# A minibinder against an archaeal dephospho-CoA kinase

A glycine just past the end of a short helix was the most distinctive residue of this site: with no side chain, it left the target's backbone exposed amid leucines and isoleucines. The target was the GTP-dependent dephospho-CoA kinase of a Nitrososphaerota archaeon, and the binder was a helical protein of 64 residues. All structures and binding effects here were model predictions, and experiments might show something different.

Target sequence: MEVKNLPEKYRDFLKRPFGELITSSKPSLQEINSIIKDPSYLITVGDASSENISELGIKSNIQIIDLMERRNKRTFPNLTWNEKRSINNPPGTLSTESIILLRDLIKQKIDSLIIVDGEEDLLALPSILFAPINAHVLYGQPNEGLVIVSITESLKVKVYDILSEMGFDKNILKY

Starting binder: PSEKEREKALEEAKKLAKLNQPYKQALEAYEKGDKSLFDKIPKNYQEMIKKNSPVFYELIQELQ

Predicted starting complex, target first:
């Protein structure tokens, strides 16, 4: 399994939200609708964000959850999915397999639940890179709330540069 | 509810239905005049609609 570490210089950069922050432990449907006005494609990263969105009756095309969070809760999150995938992504890393899986599912529009053994937070990067323009990537910012990232070309270029500097093959990163 | 309140509640439900499947289904039930379509929505989402959109919920409950 090929994995890359996040370079130190990007740690502080990635602590800032890539999008609009809703400062609430339980975002309301109205708050989300004020940001996502024309829904086309949604990716949720993290158990809390995936569950909160599902509880509001919003369908996410890709749901990325942590296997360890599932074990701690004793039950599956209350989610619905068409396809299920499992992947290893060691803590503090991003695996080539995770990038390829996300790229392929997104490009083929295969709605999926992805269960990550390890940490799922860096999967937000390939999610942003490969999501269509005007898609949204939703993730939890610890102790702050829910971040909603609206996908733009300029953001995809920034994420491409980060992933390229991490050492991933440019042919894998082609979006 | 007044005609103005009814119109506002339906407008809000239409906006929410763009992103929210239970609201889309509830709006379909209202437009068809068929409460049984609303009753098929999972109960947790029926309760969400009741809590979040009480005027719209009451319009649904007036259906046959």
């Amino acid at each position: 399994m090929e994995v890359k570490n996040l370079p130190e210089k990007y740690r502080d950069f990635l602590k800032r939200p890539f999008g609009e922050l809703i400062t609430s432990s339980k975002p309301s449907l109205q708050e989300i609708n004020s940001i996502i006005k024309d829904p086309s494609y949604l990716i949720t990263v993290g158990d809390a964000s995936s569950e909160n969105i599902s509880e509001l009756g919003i369908k996410s095309n890709i749901q990325i959850i942590d296997l360890m969070e599932r074990r701690n809760k004793r039950t599956f999150p209350n989610l619905t999915w068409n396809e299920k995938r499992s992947i290893n992504n060691p803590p503090g890393t991003l695996s080539t397999e995770s990038i390829i899986l996300l790229r392929d599912l997104i490009k083929q529009k295969i709605d999926s639940l992805i269960i990550v053994d390890g940490e799922e937070d860096l999967l937000a990067l390939p999610s942003i890179l490969f999501a269509p323009i005007n898609a949204h990537v939703l993730y939890g910012q610890p102790n702050e709330g829910l971040v909603i990232v609206s996908i733009t070309e300029s953001l995809k270029v920034k994420v491409y540069d980060i992933l390229s500097e991490m050492g991933f093959d440019k042919n894998i990163l082609k979006y | 509810p007044s005609e103005k309140e009814r119109e506002k509640a339906l407008e809000e439900a239409k906006k929410l239905a763009k992103l929210n499947q239970p609201y889309k289904q509830a709006l379909e039930a209202y437009e068809k005049g068929d409460k049984s379509l609303f009753d098929k929505i999972p109960k947790n989402y029926q309760e969400m609609i009741k809590k979040n959109s009480p005027v719209f919920y009451e319009l649904i409950q007036e259906l046959q």

That glycine, G57, met the start of the binder's helix 2, while binder helix 1 lay along the target from L29 to P39 and helix 4 reached target residues 54 to 57. Every edit was made in the binder, on the best design so far.

## Around L29 and E55

The first variant changed L to S at position 16, where the helix 1 leucine rested against target L29. Predicted affinity decreased. The model could not place the binder reliably, perhaps because a small polar serine left that leucine uncovered.

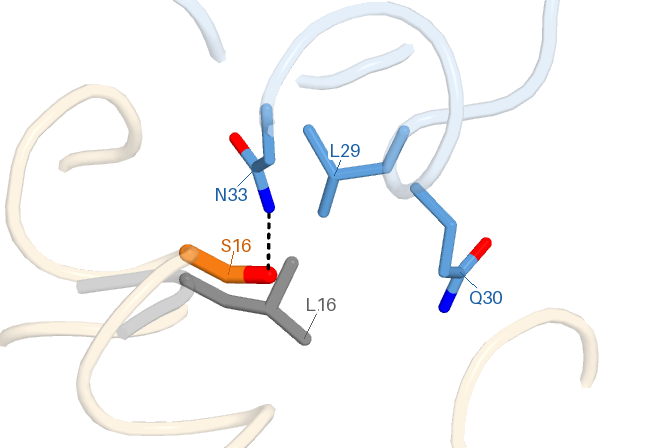
L to S at position 16 near target L29, Q30 and N33, with the old side chain gray, the new one orange and target residues blue. These views use one predicted model apiece and draw its polar contacts as dashes; the discussion ignores those that don't recur across predictions.

Next came Y to H at position 45. This helix 4 tyrosine hydrogen-bonded to the target's S54 backbone and lay against E55 and G57. The modelled interaction got weaker, and the binding position became uncertain. Histidine may have been too short to reach the same backbone.

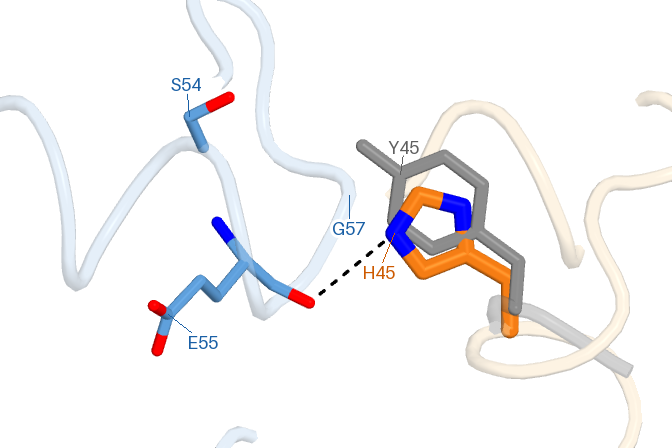
Y to H at position 45, with target S54, E55 and G57.

Y to D at position 23 replaced a helix 2 ring that also leaned on target L29. Computed binding went down sharply, with no dependable arrangement of the complex. A carboxylate was probably a poor partner for a leucine, since burying charge is costly.

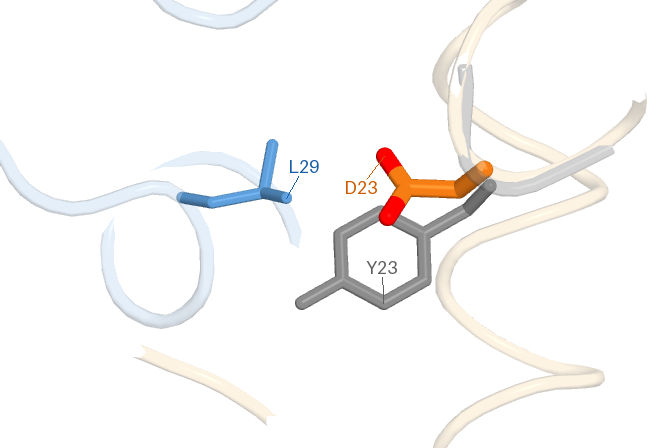
Y to D at position 23, overlaid on the earlier pose beside target L29.

## The start of helix 2 and G57

One variant combined Q to T at position 21 with P to Y at position 22. Q21 shared a backbone-to-backbone hydrogen bond with target G57, and P22 sat against the same glycine. Predicted affinity increased, and both edits were carried forward. Those contacts persisted, and the T21 side chain added its own hydrogen bond to the G57 backbone, a possible source of the gain. Binder Y45 now bonded to the E55 backbone, while binder K15 and N52 lost their bonds to target N33 and Q30.

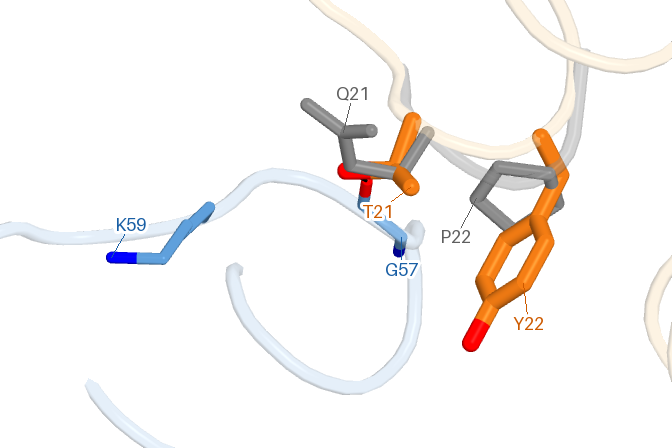
Q to T at position 21 and P to Y at position 22, with target G57 and K59.

Y to P at position 22 then restored the original residue where tyrosine lay on G57. This was a poorer predicted binder. Proline still touched G57 and binder K15 regained its bond to N33, but the side-chain bonds of T21 and Y45 disappeared, as did the contact of binder L19 with target I32. In this setting, tyrosine seemed to support its neighbors' contacts.

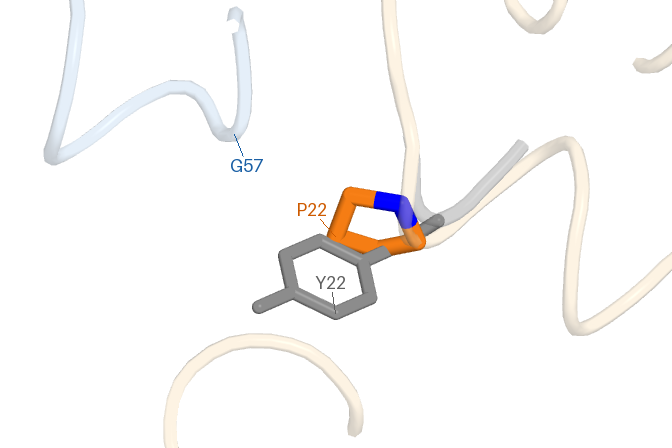
Y to P at position 22, next to target G57.

The other reversal was T to Q at position 21, where threonine bonded to G57 through both backbone and side chain. The modelled interaction got much weaker, and the binder's placement was unreliable. Threonine's short reach to the backbone appeared to matter, at least beside Y22.

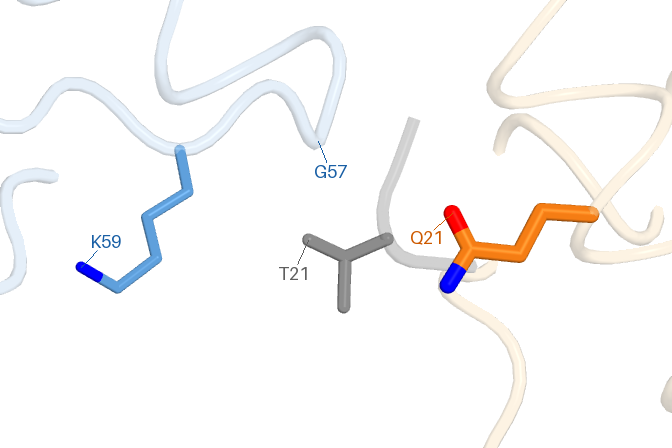
T to Q at position 21, overlaid on the earlier pose with target G57 and K59.

## Helices 1 and 4

L to P at position 19 came with N to Q at position 52. L19, at the end of helix 1, nestled among target I32, N33, I36, P39 and I58, whereas N52 in helix 4 only grazed Q30. Predicted affinity decreased greatly, and no trustworthy complex emerged. Proline could have both emptied the pocket and distorted the helix, though the two edits were not separated.

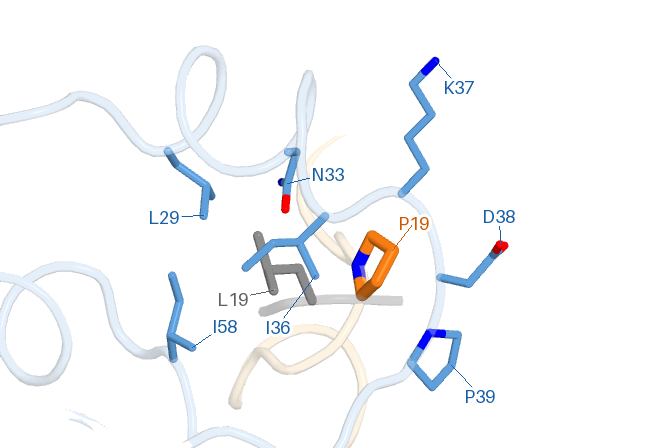
L to P at position 19, with target L29, N33, I36, P39 and I58.

Y to T at position 45 removed the ring that lay on target E55 and bonded to its backbone. Computed binding went down. Threonine, apparently too short, made no lasting contact with the target. Binder Y22 also left G57, although L19 picked up target L29.

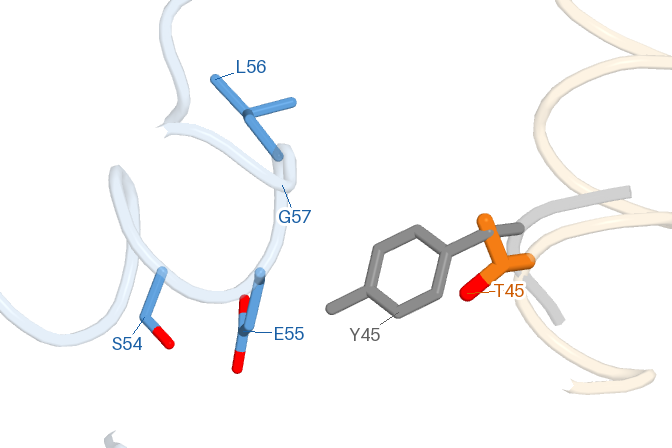
Y to T at position 45, with target S54, E55, L56 and G57.

L to A at position 19 trimmed the leucine in the pocket around target I32, I36 and I58. The result was a far poorer predicted binder, which the model could not position with certainty. Because alanine suits helices, the likely cause was lost hydrophobic filling.

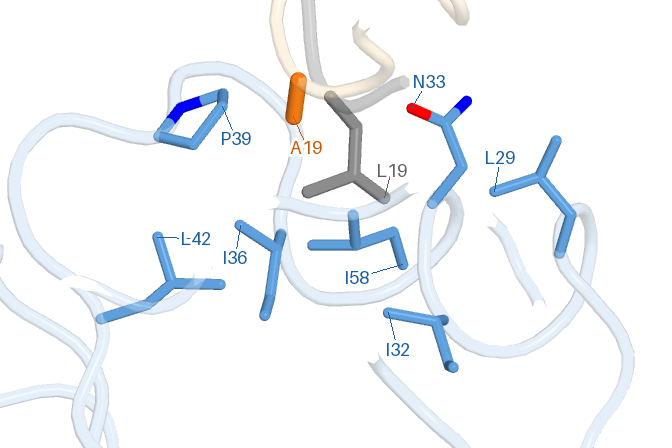
L to A at position 19, overlaid on the earlier pose among target I32, N33, I36, P39 and I58.

Its helix 1 neighbor was edited next, K to L at position 18, where lysine rested on target P39. The modelled interaction got much weaker, leaving the docking in doubt. Leucine could in principle cover a proline, but it lacked a charge to suit the adjacent target D38.

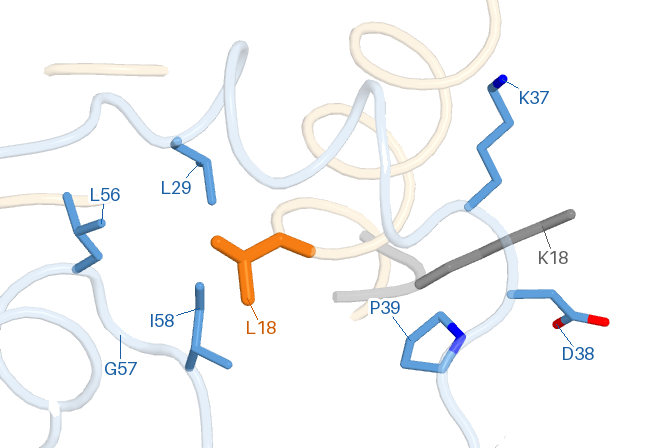
K to L at position 18, overlaid on the earlier pose near target K37, D38 and P39.

Another variant paired K to F at position 15 with Y to F at position 22. K15 in helix 1 only brushed target N33, and Y22 lay on G57. Computed binding went down steeply, without a reliable placement. The earlier contacts did not reveal whether the added ring or the missing hydroxyl was responsible.

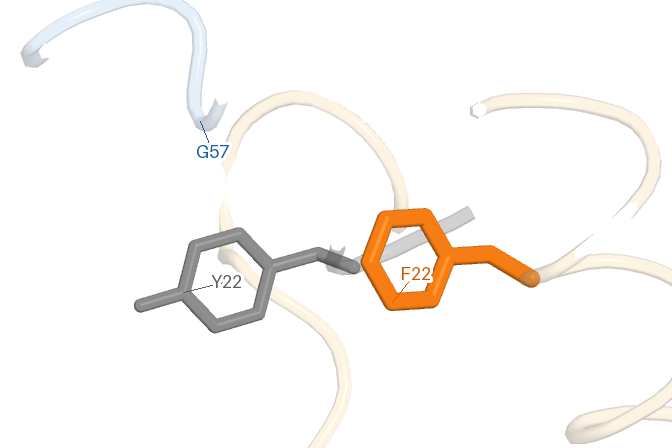
Y to F at position 22, overlaid on the earlier pose beside target G57.

K to S at position 18 put a small polar residue where lysine met target P39. Predicted affinity decreased. Serine only skimmed N33, K37 and P39. Binder K15 and L16 gained contacts with N33 and Q30, but T21 lost its side-chain bond and Y45 lost hold of E55. Lysine's length and charge may both have helped seat the binder.

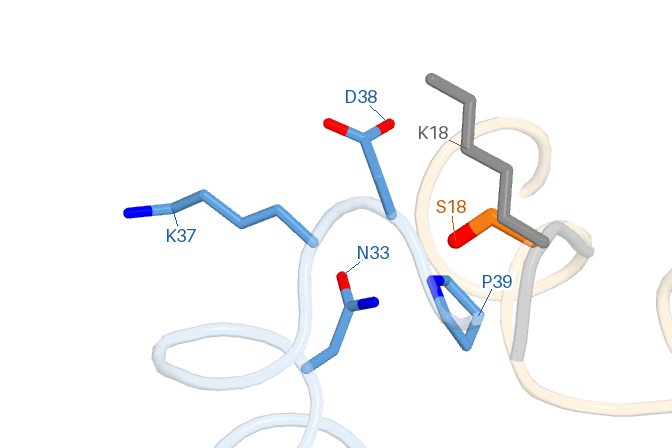
K to S at position 18, with target N33, K37, D38 and P39.

K to F at position 18 was combined with N to G at position 52, replacing the lysine on target P39 and the asparagine that grazed Q30. This was a much poorer predicted binder, with no clear binding position. A ring beside charged residues or a helix loosened by glycine could each have contributed.

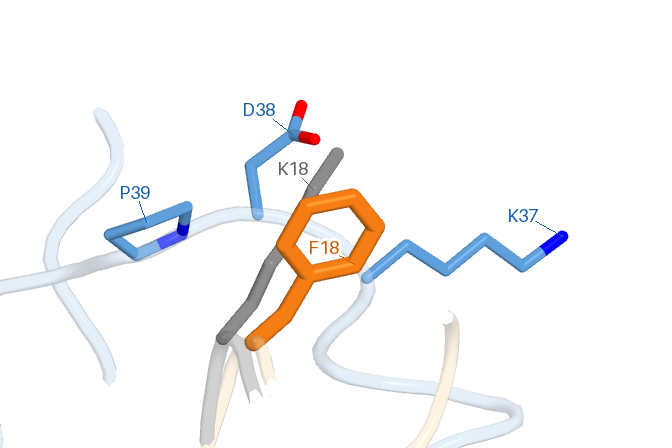
K to F at position 18, with target K37, D38 and P39.

With Y to A at position 45, a methyl group replaced the tyrosine bonded to the target's E55 backbone. The modelled interaction got weaker. Alanine kept no consistent contact, which suggested, as histidine and threonine had, that the position needed tyrosine's reach.

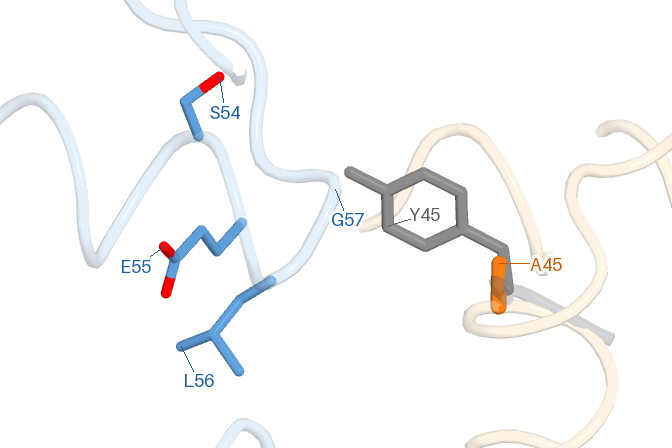
Y to A at position 45, with target S54, E55, L56 and G57.

## The loop at position 20 and its flanks

N to D at position 20 altered the loop between binder helices 1 and 2. The asparagine touched target L29 and G57 and hydrogen-bonded to the L56 backbone. Predicted affinity decreased sharply, and the complex was poorly defined. Aspartate has nearly the same shape, but it is charged and cannot donate a side-chain hydrogen bond, which this spot probably required.

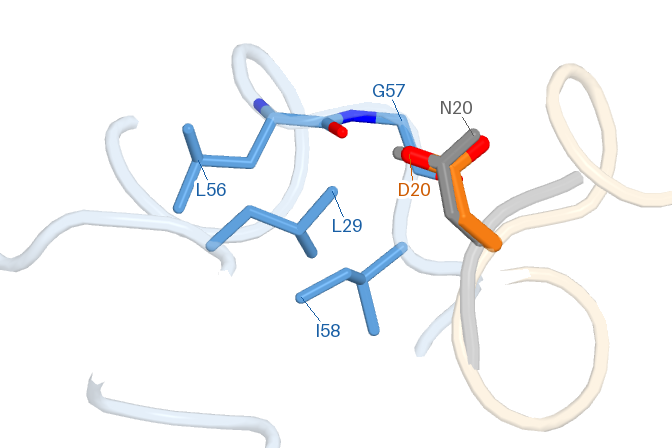
N to D at position 20, overlaid on the earlier pose with target L29, L56, G57 and I58.

E to L at position 12, a helix 1 site without a persistent target contact, was then tried together with N to D at position 20, again replacing the partner of L56. Computed binding went far down, and placement was again uncertain. The aspartate alone had caused a large loss, so little could be learned about the leucine.

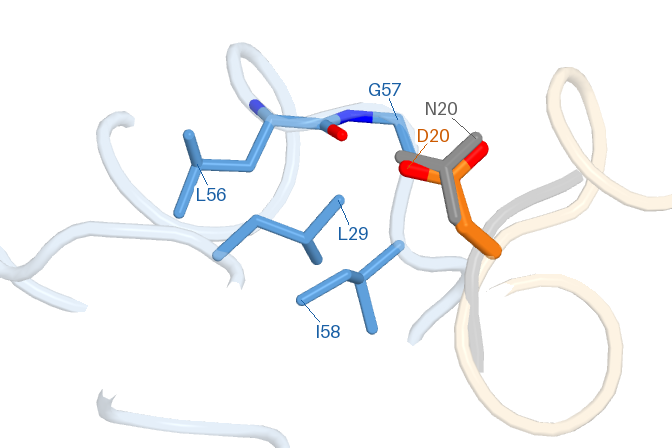
N to D at position 20 in the double variant, overlaid on the earlier pose near target L29, L56 and G57.

N to S at position 20 shortened the same residue, between target L29, L56 and G57. The modelled interaction got stronger, and serine was kept. It retained the L56 backbone bond and the L29 contact but no longer touched G57. Binder L16 reached Q30, L19 reached L29 and N52 bonded to Q30 again, while Y45 lost its bond to E55. A smaller neutral donor may have let helix 1 settle closer.

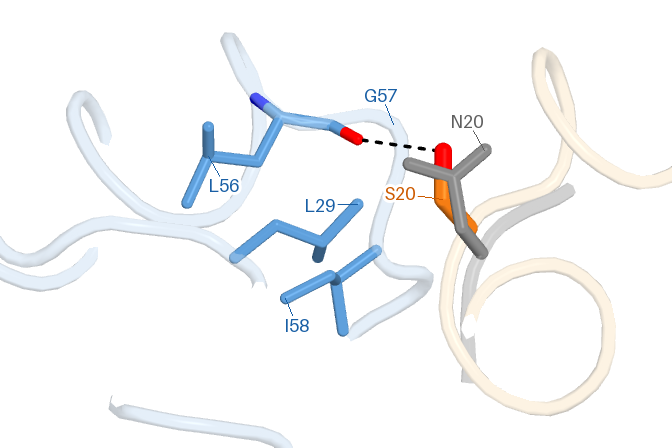
N to S at position 20, with target L29, L56, G57 and I58.

L to V at position 16 came with K to Y at position 18. By then L16 lay across target L29, Q30 and N33, and K18 formed a salt bridge with D38. Predicted affinity decreased greatly, and the model found no convincing fit. Shorter hydrophobic reach and the missing charge were both plausible causes.

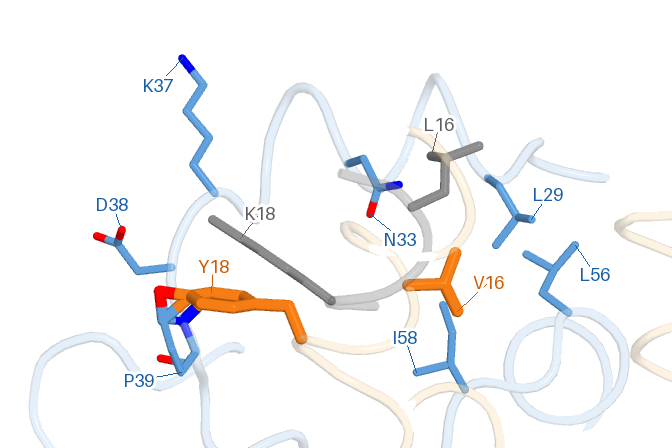
L to V at position 16 and K to Y at position 18, with target L29, N33, D38 and P39.

Y to P at position 22 was tried again, now with S20 present, replacing the ring on target G57. Computed binding went up by a wide margin, and proline was kept. It stayed against G57, while binder Y45 regained its S54 backbone bond and G57 contact, and E12 reached target Q30. The same edit had lowered predicted affinity alongside N20, so its value evidently depended on the loop. With serine there, compact proline perhaps made room for Y45.

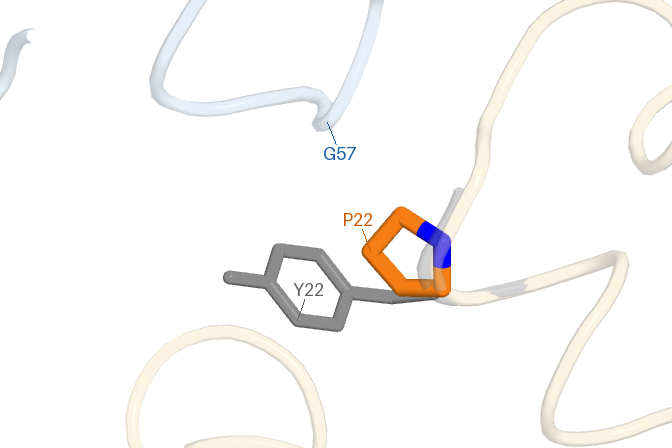
Y to P at position 22 in the S20 design, next to target G57.

## The whole interface

That variant was the best overall, a far better predicted binder than the start, with a confidently modelled interface. It differed from the start only by N to S at position 20 and Q to T at position 21.

Final binder: PSEKEREKALEEAKKLAKLSTPYKQALEAYEKGDKSLFDKIPKNYQEMIKKNSPVFYELIQELQ

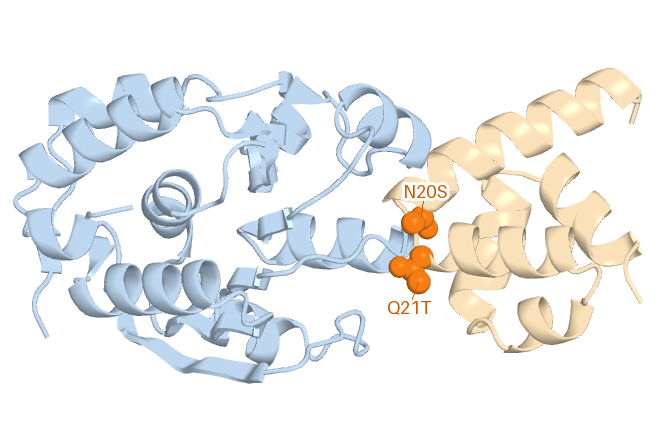
The final complex, with the target pale blue, the binder pale orange and side chains that differ from the start as orange spheres.

The predictions favored hydrophobic cover for target L29 from binder L16 and Y23, and a full leucine at position 19 in the pocket lined by I32, I36, P39 and I58. The exposed target backbone from S54 to G57 suited a small neutral donor at position 20, threonine at 21 and a long tyrosine at 45. Proline was favored at 22 once serine occupied 20. At the edges, lysine at 18 paired with target D38, while binder E12 and N52 bonded to Q30 and M48 rested on L56.

The predictions argued against negative charge at positions 20 and 23, smaller side chains at 16, 19 and 45, and uncharged replacements at 18. They also favored judging positions 20 to 22 together, since one edit there had opposite effects in different surroundings.